# Fitting a nanobody to a sugar transporter subunit

How do you cover a greasy patch without stranding the polar groups around it? This site, on the PTS lactose transporter subunit IIB from Dermabacteraceae, posed that problem. Its helical stretch displayed valine, methionine and leucine, while nearby loops mixed hydrocarbon with polar and charged groups, which are costly to bury without a partner.

Target sequence: MRTIAVVSGSGVTASAQLARQMHDHLDRRQIQAHVLPTTVMDMLSQDFHADLIIATVEIPQSLRIPVISGMPLLLDTNPQLVFDDVERLLARPHPTRSSPRRPGSRPLHRPGSGATR

Starting nanobody: QLQLVESGGGLVQAGGSMRLSCAASGSVANSAFGWHRQAPGKQRELVAAILGSDTDYDDSVKGRFTISRDNTKNTVYLQMNSLKVEDTAVYYCARPNFQGPGTVHYWGQGTQVTVSS

Computed backbone of the complex, before any changes:
């Protein structure tokens, strides 16, 4: 079951509302997912995990997790855009390789940050 | 390799103020950073976080601590006000690196903050 993190910079209340709206939509569509309100502190925890992020804040490009803007849902300007984008991402298999012939093809997700050791 | 160097710690009286600095070897703009602390005999804990322009705090420091950054100096700050003896700890700046299913943090060396009554 996939996990969707809903990240808002305005504390847990906004992310909880958006998470309820998304959960209710997916439930009506009979799509299984955990939709979790997520704080900035949660994201920086060492235990953070998500398959998809819905964000109303800017997310660093070093993330290897798909990010959808939650602003059309938060502002009620186009909630269906967010619902459709989430459904589209959940309907696709998560590509881990681009080629069935051998491992090591370029991954779909973005490379990590330039931090090296 | 990203390098983080903390400074600004020292001895301060309870009720006092102190600002910690975390100098980064690379850009801090549009990135995620956290301040952690480790008191003697305790586990390291996240106390302040910044993601993009959004900030969040542990309940024990809300209203007293402020995380910020200066992109022109590649530096992240922790302003600590109304300090208490229980704030005594080694403070670490950290940057999460979301390069896979888990999160790997890059840490500074730490700076000691001692609050005397």
């Amino acid at each position: 079951m996939r996990t969707i993190a809903v990240v808002s910079g305005s504390g847990v209340t906004a992310s909880a509302q958006l998470a309820r709206q998304m959960h209710d939509h997916l439930d009506r569509r009979q799509i299984q997912a955990h939709v979790l309100p997520t704080t900035v502190m949660d994201m920086l925890s060492q235990d953070f995990h998500a398959d998809l992020i819905i964000a109303t804040v800017e997310i660093p490009q070093s993330l290897r997790i798909p990010v959808i803007s939650g602003m059309p849902l938060l502002l009620d300007t186009n909630p269906q855009l967010v619902f459709d984008d989430v459904e589209r991402l959940l309907a696709r298999p998560h590509p881990t390789r681009s080629s069935p012939r051998r491992p090591g093809s370029r991954p779909l997700h973005r490379p990590g940050s330039g931090a090296t050791r | 390799q990203l390098q983080l160097v903390e400074s600004g710690g020292g001895l301060v009286q309870a009720g006092g103020s102190m600002r910690l600095s975390c100098a980064a070897s690379g850009s801090v703009a549009n990135s995620a950073f956290g301040w952690h602390r480790q008191a003697p005999g305790k586990q390291r804990e996240l106390v302040a976080a910044i993601l993009g322009s959004d900030t969040d705090y542990d309940d024990s420091v809300k209203g007293r601590f402020t995380i910020s950054r200066d992109n022109t100096k590649n530096t992240v700050y922790l302003q600590m006000n109304s300090l208490k003896v229980e704030d005594t700890a080694v403070y670490y700046c950290a940057r999460p690196n979301f390069q896979g299913p888990g999160t790997v943090h890059y840490w500074g060396q730490g700076t000691q903050v001692t609050v005397s009554s």

Every structure and outcome here was predicted, and none came from a binding measurement. Residues are numbered sequentially along each chain. Each mutant was built on and compared with the reference, meaning the best design so far.

At the start, the nanobody's Ala32, Leu46, Ala49 and Pro96 surrounded target Leu44, and all three binding loops (CDR1 to CDR3) reached the target.

## 1. Y57R and F98P

With Y57R and F98P, predicted binding was far weaker. In the nanobody, Tyr57 of CDR2 had grazed target Met41, and Phe98 of CDR3 had rested against target Leu63. The mutant could not be placed reliably. Proline removes the aromatic ring and restricts the backbone, though the added charge may also have mattered.

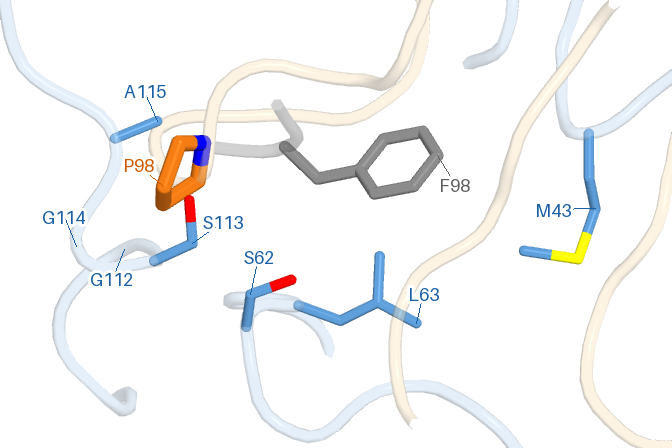
F98P laid onto the reference pose near target Met43 and Leu63, with the old side chain gray, the new one orange and target residues blue. These views use one predicted model apiece and draw its polar contacts as dashes; a bond that most other predictions lack is treated as absent in the text.

## 2. F98I and H105N

The CDR3 pair F98I and H105N ranked far worse. Nanobody His105 had hydrogen-bonded to the backbone of target Leu44 and leaned on target Gln46. No dependable binding geometry emerged, perhaps because shrinking both this residue and Phe98 loosened two footholds at once.

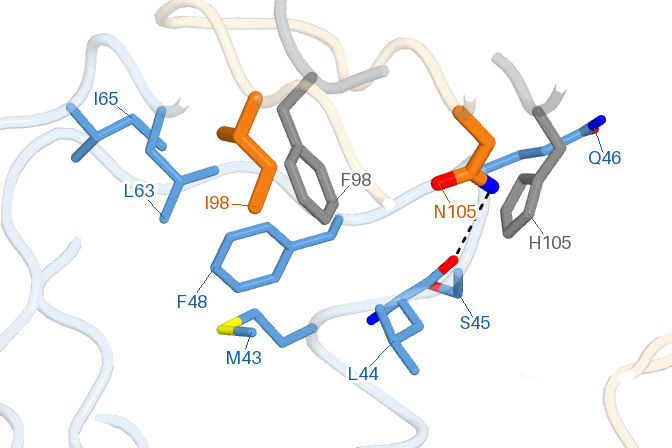
F98I and H105N with target Leu44, Gln46 and Leu63.

## 3. S31Y and F98I

Combining S31Y with F98I was expected to hurt badly. Ser31 in CDR1 had only brushed target Pro60, and where the larger tyrosine sat was uncertain, as was the whole complex. Losing the ring beside target Leu63 again was a plausible cause.

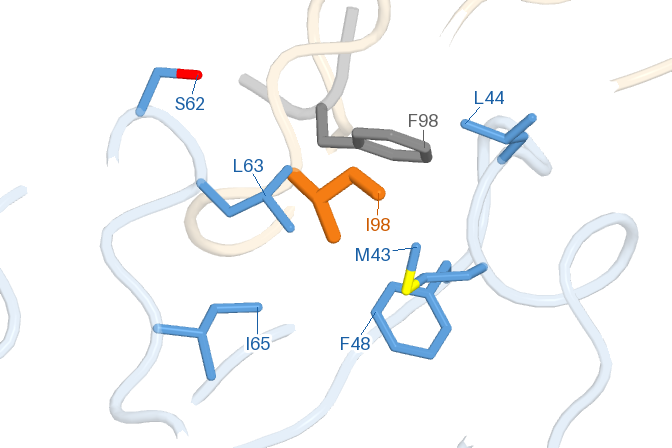
F98I among target Met43, Phe48 and Leu63.

## 4. R95F and F98V

The mutant carrying R95F and F98V came out far behind in the prediction, with no trustworthy placement. Nanobody Arg95 had lacked a steady target contact but may have supported CDR3. Valine kept position 98 hydrophobic while offering less reach toward target Leu63.

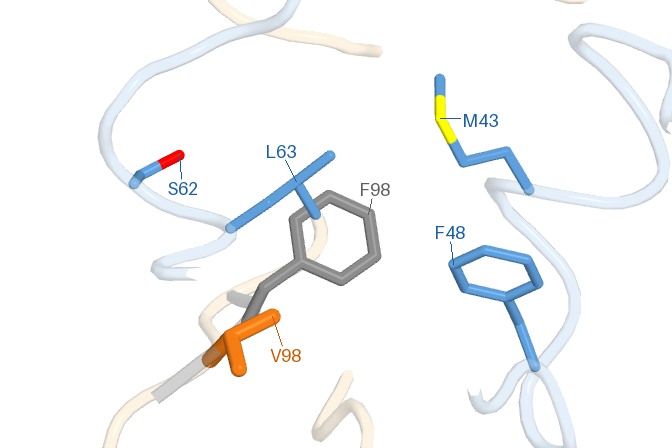
F98V beside target Met43, Phe48 and Leu63.

## 5. L51T and F98L

Together, L51T and F98L were predicted to be very harmful. Leu51 in CDR2 had nestled among target Val40, Met43 and Pro60, an oily spot that probably suited the smaller, polar threonine poorly. With the nanobody's Phe98 ring also gone, no convincing complex formed in the model.

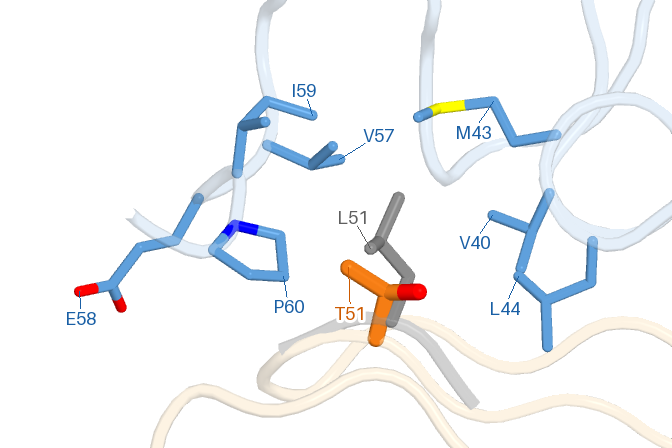
L51T overlaid on the reference pose near target Val40, Met43 and Pro60.

## 6. N97P and H105N

Predicted binding became much weaker with N97P and H105N, and the nanobody's position was unresolved. Its Asn97 had made no lasting target contact, so proline may have acted by bending CDR3. The shorter Asn105 may also have missed the backbone of target Leu44.

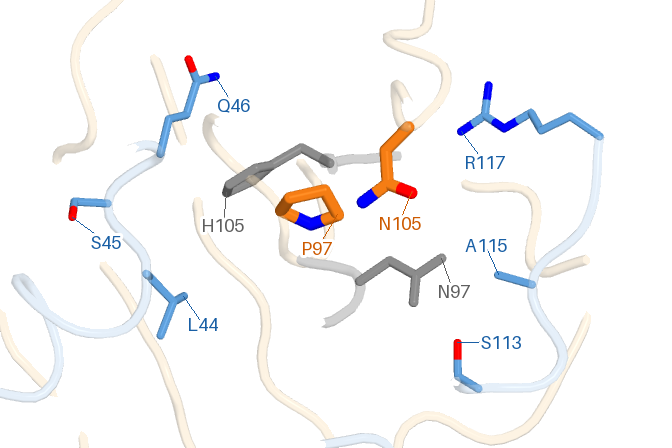
N97P and H105N superimposed on the reference pose, with target Leu44, Ser45 and Gln46.

## 7. S31V and F33Y

S31V and F33Y, both in CDR1, ranked far worse. The original residues had only skimmed target Pro60 and Leu44, respectively. Such faint contacts did not explain why the mutant lacked a reliable fit.

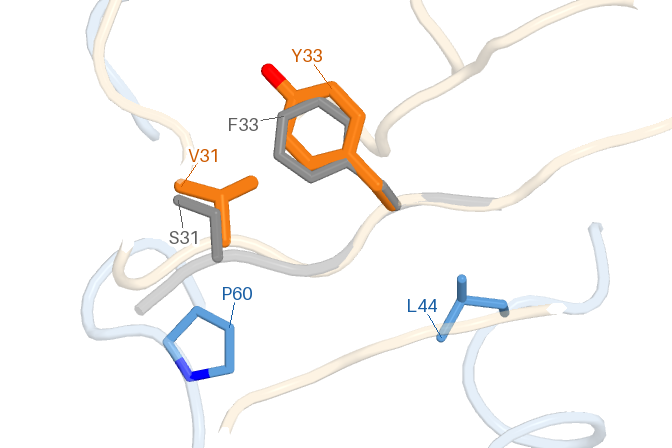
S31V and F33Y laid onto the reference pose beside target Leu44 and Pro60.

## 8. I50W and Y106D

I50W with Y106D was predicted to be harmless, but offered no gain and was not kept. Nanobody Ile50 had lightly touched target Val40 and Leu44, and tryptophan grazed only Leu44. Nanobody position 106 engaged the target steadily in neither form, so both sites appeared peripheral.

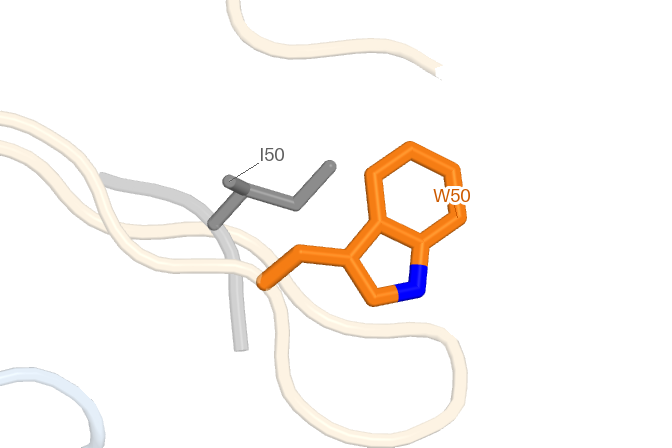
I50W, with no target residue near enough to draw.

## 9. N30Y and T55S

The replacements N30Y and T55S were expected to hurt. In CDR1, tyrosine stayed against target Glu58 but lost the hydrogen bond that Asn30 had made to it. That loss may have contributed, since nanobody position 55 had no consistent target contact before or after.

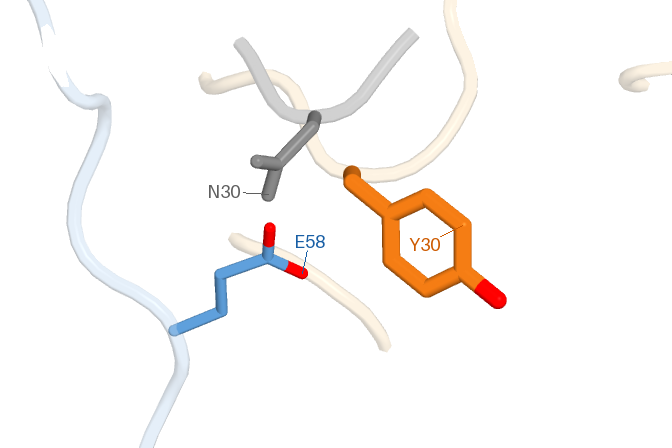
N30Y next to target Glu58.

## 10. T103N and H105F

T103N and H105F came out ahead in the prediction, and this mutant became the reference. In CDR3, Thr103 had merely brushed target Ser45, Gln46 and Phe48. Asparagine lay against Gln46 and hydrogen-bonded to the target backbone at Met43 and Ser45, a natural job for an amide.

Nanobody Phe105 kept a ring against target Gln46 but gave up histidine's bond to target Leu44. The new bonds may have outweighed that loss, although neither replacement was tested alone.

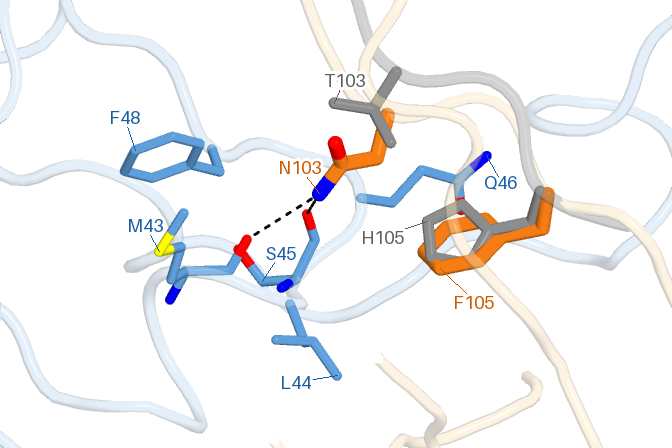
T103N and H105F near target Met43, Ser45 and Gln46, with the old binder laid onto the new pose.

## 11. A32G and F98V

Against the new reference, A32G and F98V ranked far worse and yielded no credible complex. Nanobody Phe98 had by now been contacting target Met43, Pro60 and Leu63, with a main-chain hydrogen bond to target Arg64. Valine probably covered less of that surface, while glycine removed the methyl group that had met target Leu44.

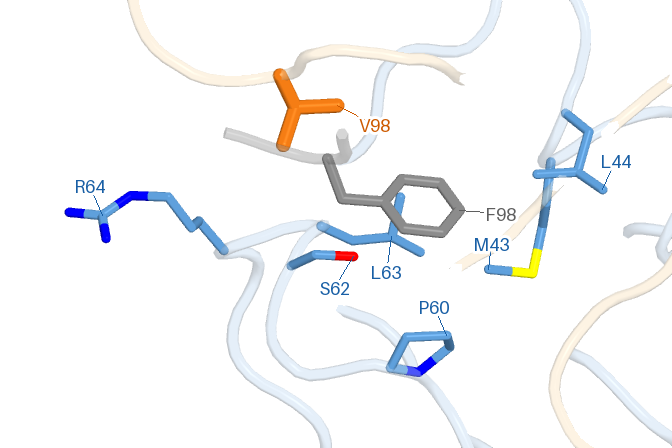
F98V with target Met43, Pro60, Leu63 and Arg64.

## 12. S31Y and V104D

Predicted binding was weaker after S31Y and V104D. Nanobody position 31 traded a glancing touch on target Pro60 for fuller contact with target Ser62, while position 104 still had no steady partner. Elsewhere, nanobody Asp56 lost the reference's hydrogen bond to the backbone of target Met41. That loss, or the new charge in CDR3, could have been responsible.

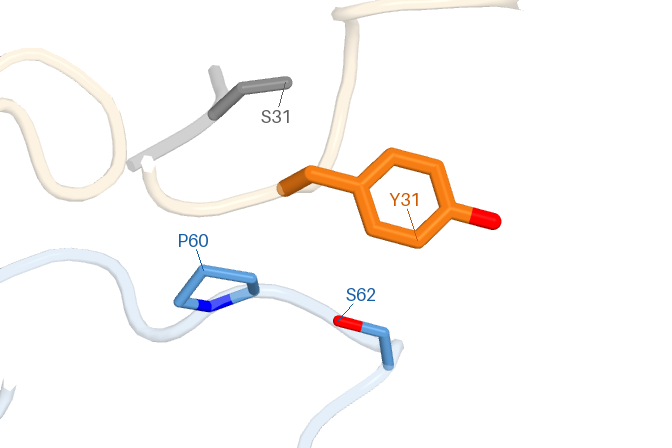
S31Y beside target Pro60 and Ser62.

## 13. Q99N and F105N

Introducing Q99N and F105N was predicted to be harmful. Nanobody position 99 kept both its backbone hydrogen bond and its packing with target Arg64. Nanobody Asn105, however, scarcely reached target Gln46, making the missing ring the likelier cause.

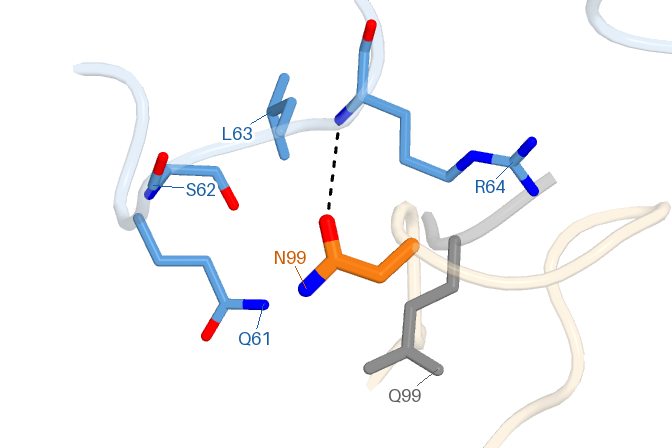
Q99N alongside target Gln61 through Arg64.

## 14. N30G and D54A

N30G and D54A ranked about level with the reference, which stayed in place. Nanobody Asn30 had rested on target Glu58, whereas glycine only skimmed it and target Pro60. In CDR2, Ala54 retained aspartate's contact with target Gly9 but lost target Val57. Neither original side chain seemed essential here.

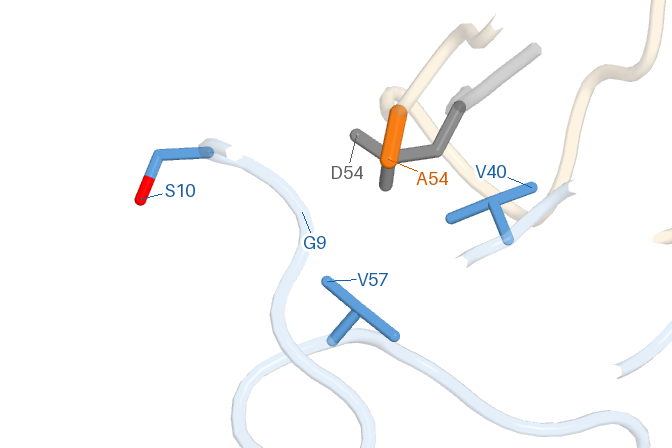
D54A near target Gly9 and Val57.

## 15. L51K and D56I

The L51K and D56I mutant fell far behind in the prediction and had no well-defined placement. Lysine brought a charge to where leucine had met target Val40, Val57 and Pro60, probably a poor home for it. Nanobody Asp56 had contacted target Val40 and Met41, and an isoleucine side chain could not reproduce its hydrogen bond to the Met41 backbone.

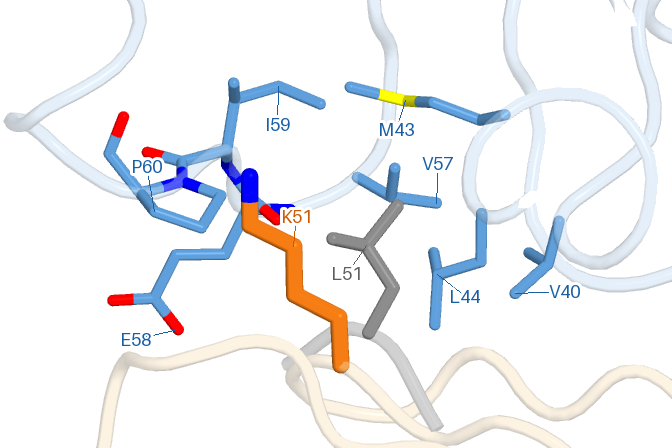
L51K overlaid on the reference pose among target Val40, Val57 and Pro60.

## 16. N30G and F98I

Pairing N30G with F98I made predicted binding far weaker and left the geometry uncertain. Trimming the side chain beside target Glu58 had been tolerated in mutant 14. Suspicion therefore fell on isoleucine, a compact, branched substitute for the broad ring against target Met43, Pro60 and Leu63.

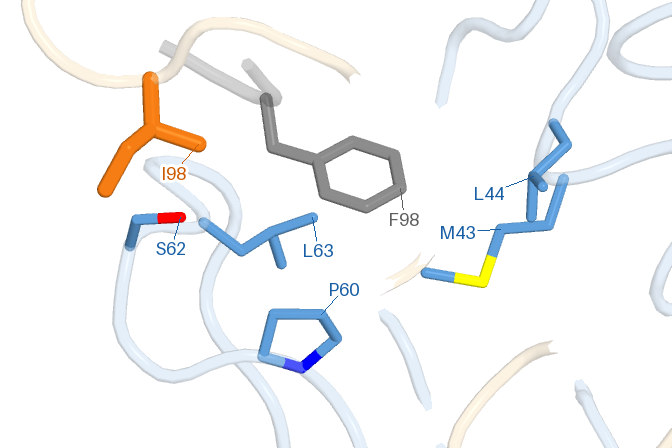
F98I superimposed on the reference pose near target Met43, Pro60 and Leu63.

## 17. G52A and F105Y

G52A and F105Y were expected to help, and both were carried forward. Alanine's methyl group in CDR2 firmed up a marginal contact with target Glu58. Nanobody Tyr105 stayed against target Gln46 and added a hydrogen bond to the backbone of target Leu44. Either gain may have offset nanobody Asp54's lost contact with target Gly9.

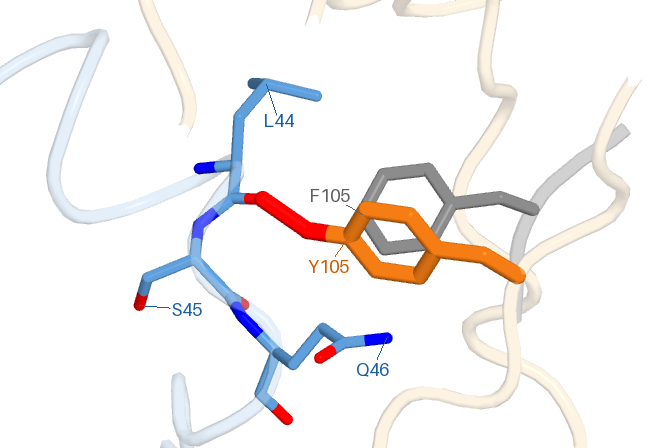
F105Y with target Leu44, Ser45 and Gln46.

## 18. S31Y and Y105F

With S31Y and Y105F, the mutant ranked better and became the reference. Nanobody Tyr31 settled against target Ser62, where serine had only grazed Pro60 and Ser62. Nanobody Phe105 kept its contact with target Gln46 but gave up the bond to target Leu44, which thus appeared dispensable.

The added CDR1 contact was a plausible source of the gain. If so, the setback in mutant 12 reflected V104D or the different background.

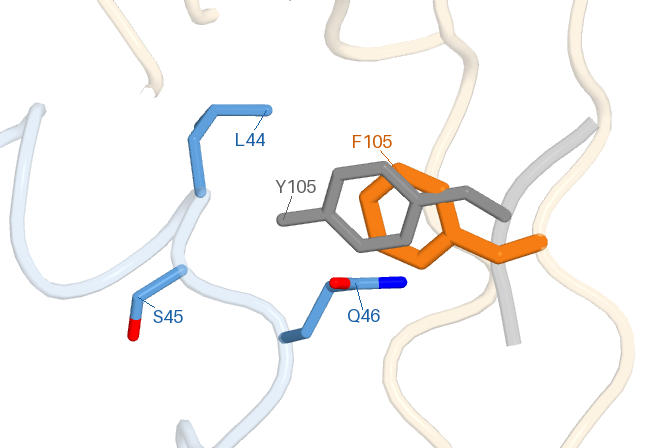
Y105F beside target Leu44, Ser45 and Gln46.

## 19. L51I and F98I

L51I and F98I came out behind in the prediction. Nanobody Ile51 still met target Val40 and Pro60 but lost Met43. Nanobody Ile98 kept target Leu63 while exchanging Phe48 for Arg64. The binder also shifted on the target, suggesting that shape mattered as well as greasiness.

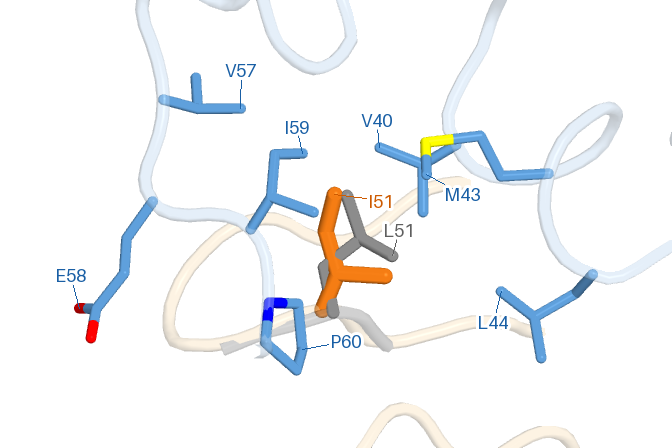
L51I among target Val40, Met43 and Pro60.

## What this target wants

Mutant 18 was the best design overall, carrying S31Y, G52A, T103N and H105F. It ranked far better than the start, and its interface was predicted with confidence.

Final sequence: QLQLVESGGGLVQAGGSMRLSCAASGSVANYAFGWHRQAPGKQRELVAAILASDTDYDDSVKGRFTISRDNTKNTVYLQMNSLKVEDTAVYYCARPNFQGPGNVFYWGQGTQVTVSS

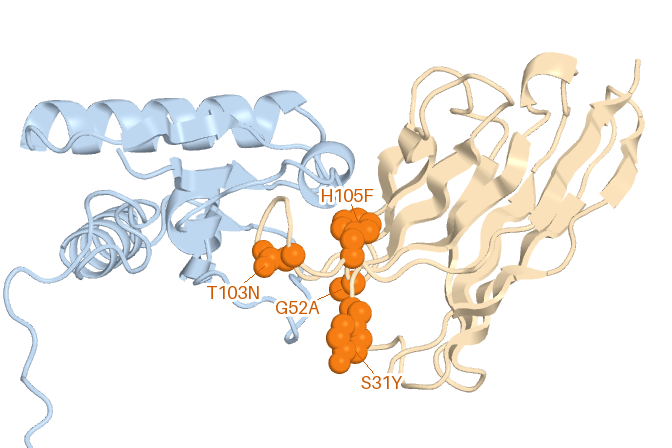
The final complex, with the target pale blue, the nanobody pale orange and side chains that differ from the start as orange spheres.

The predictions favored a hydrophobic center. Nanobody Ala32, Leu46, Ala49 and Pro96 enclosed target Leu44, while nanobody Leu51 covered target Val40, Met43 and Pro60. The binder's Phe98 met target Phe48 and Leu63, and its Asp56 supplied a hydrogen bond to the backbone of target Met41.

Around that center, they favored an aromatic ring at nanobody position 105 against target Gln46, tyrosine at 31 against target Ser62, and alanine at 52 against target Glu58. Nanobody Asn103 arrived in a favorable pair, although its contacts were not evident in the final interface.

The changes to avoid were non-aromatic residues at nanobody position 98, polar, charged or differently branched ones at 51, and asparagine at 105. Every mutant carrying one ranked worse, though always alongside a second replacement. The most repeated lesson of the predictions was to keep the nanobody's Phe98.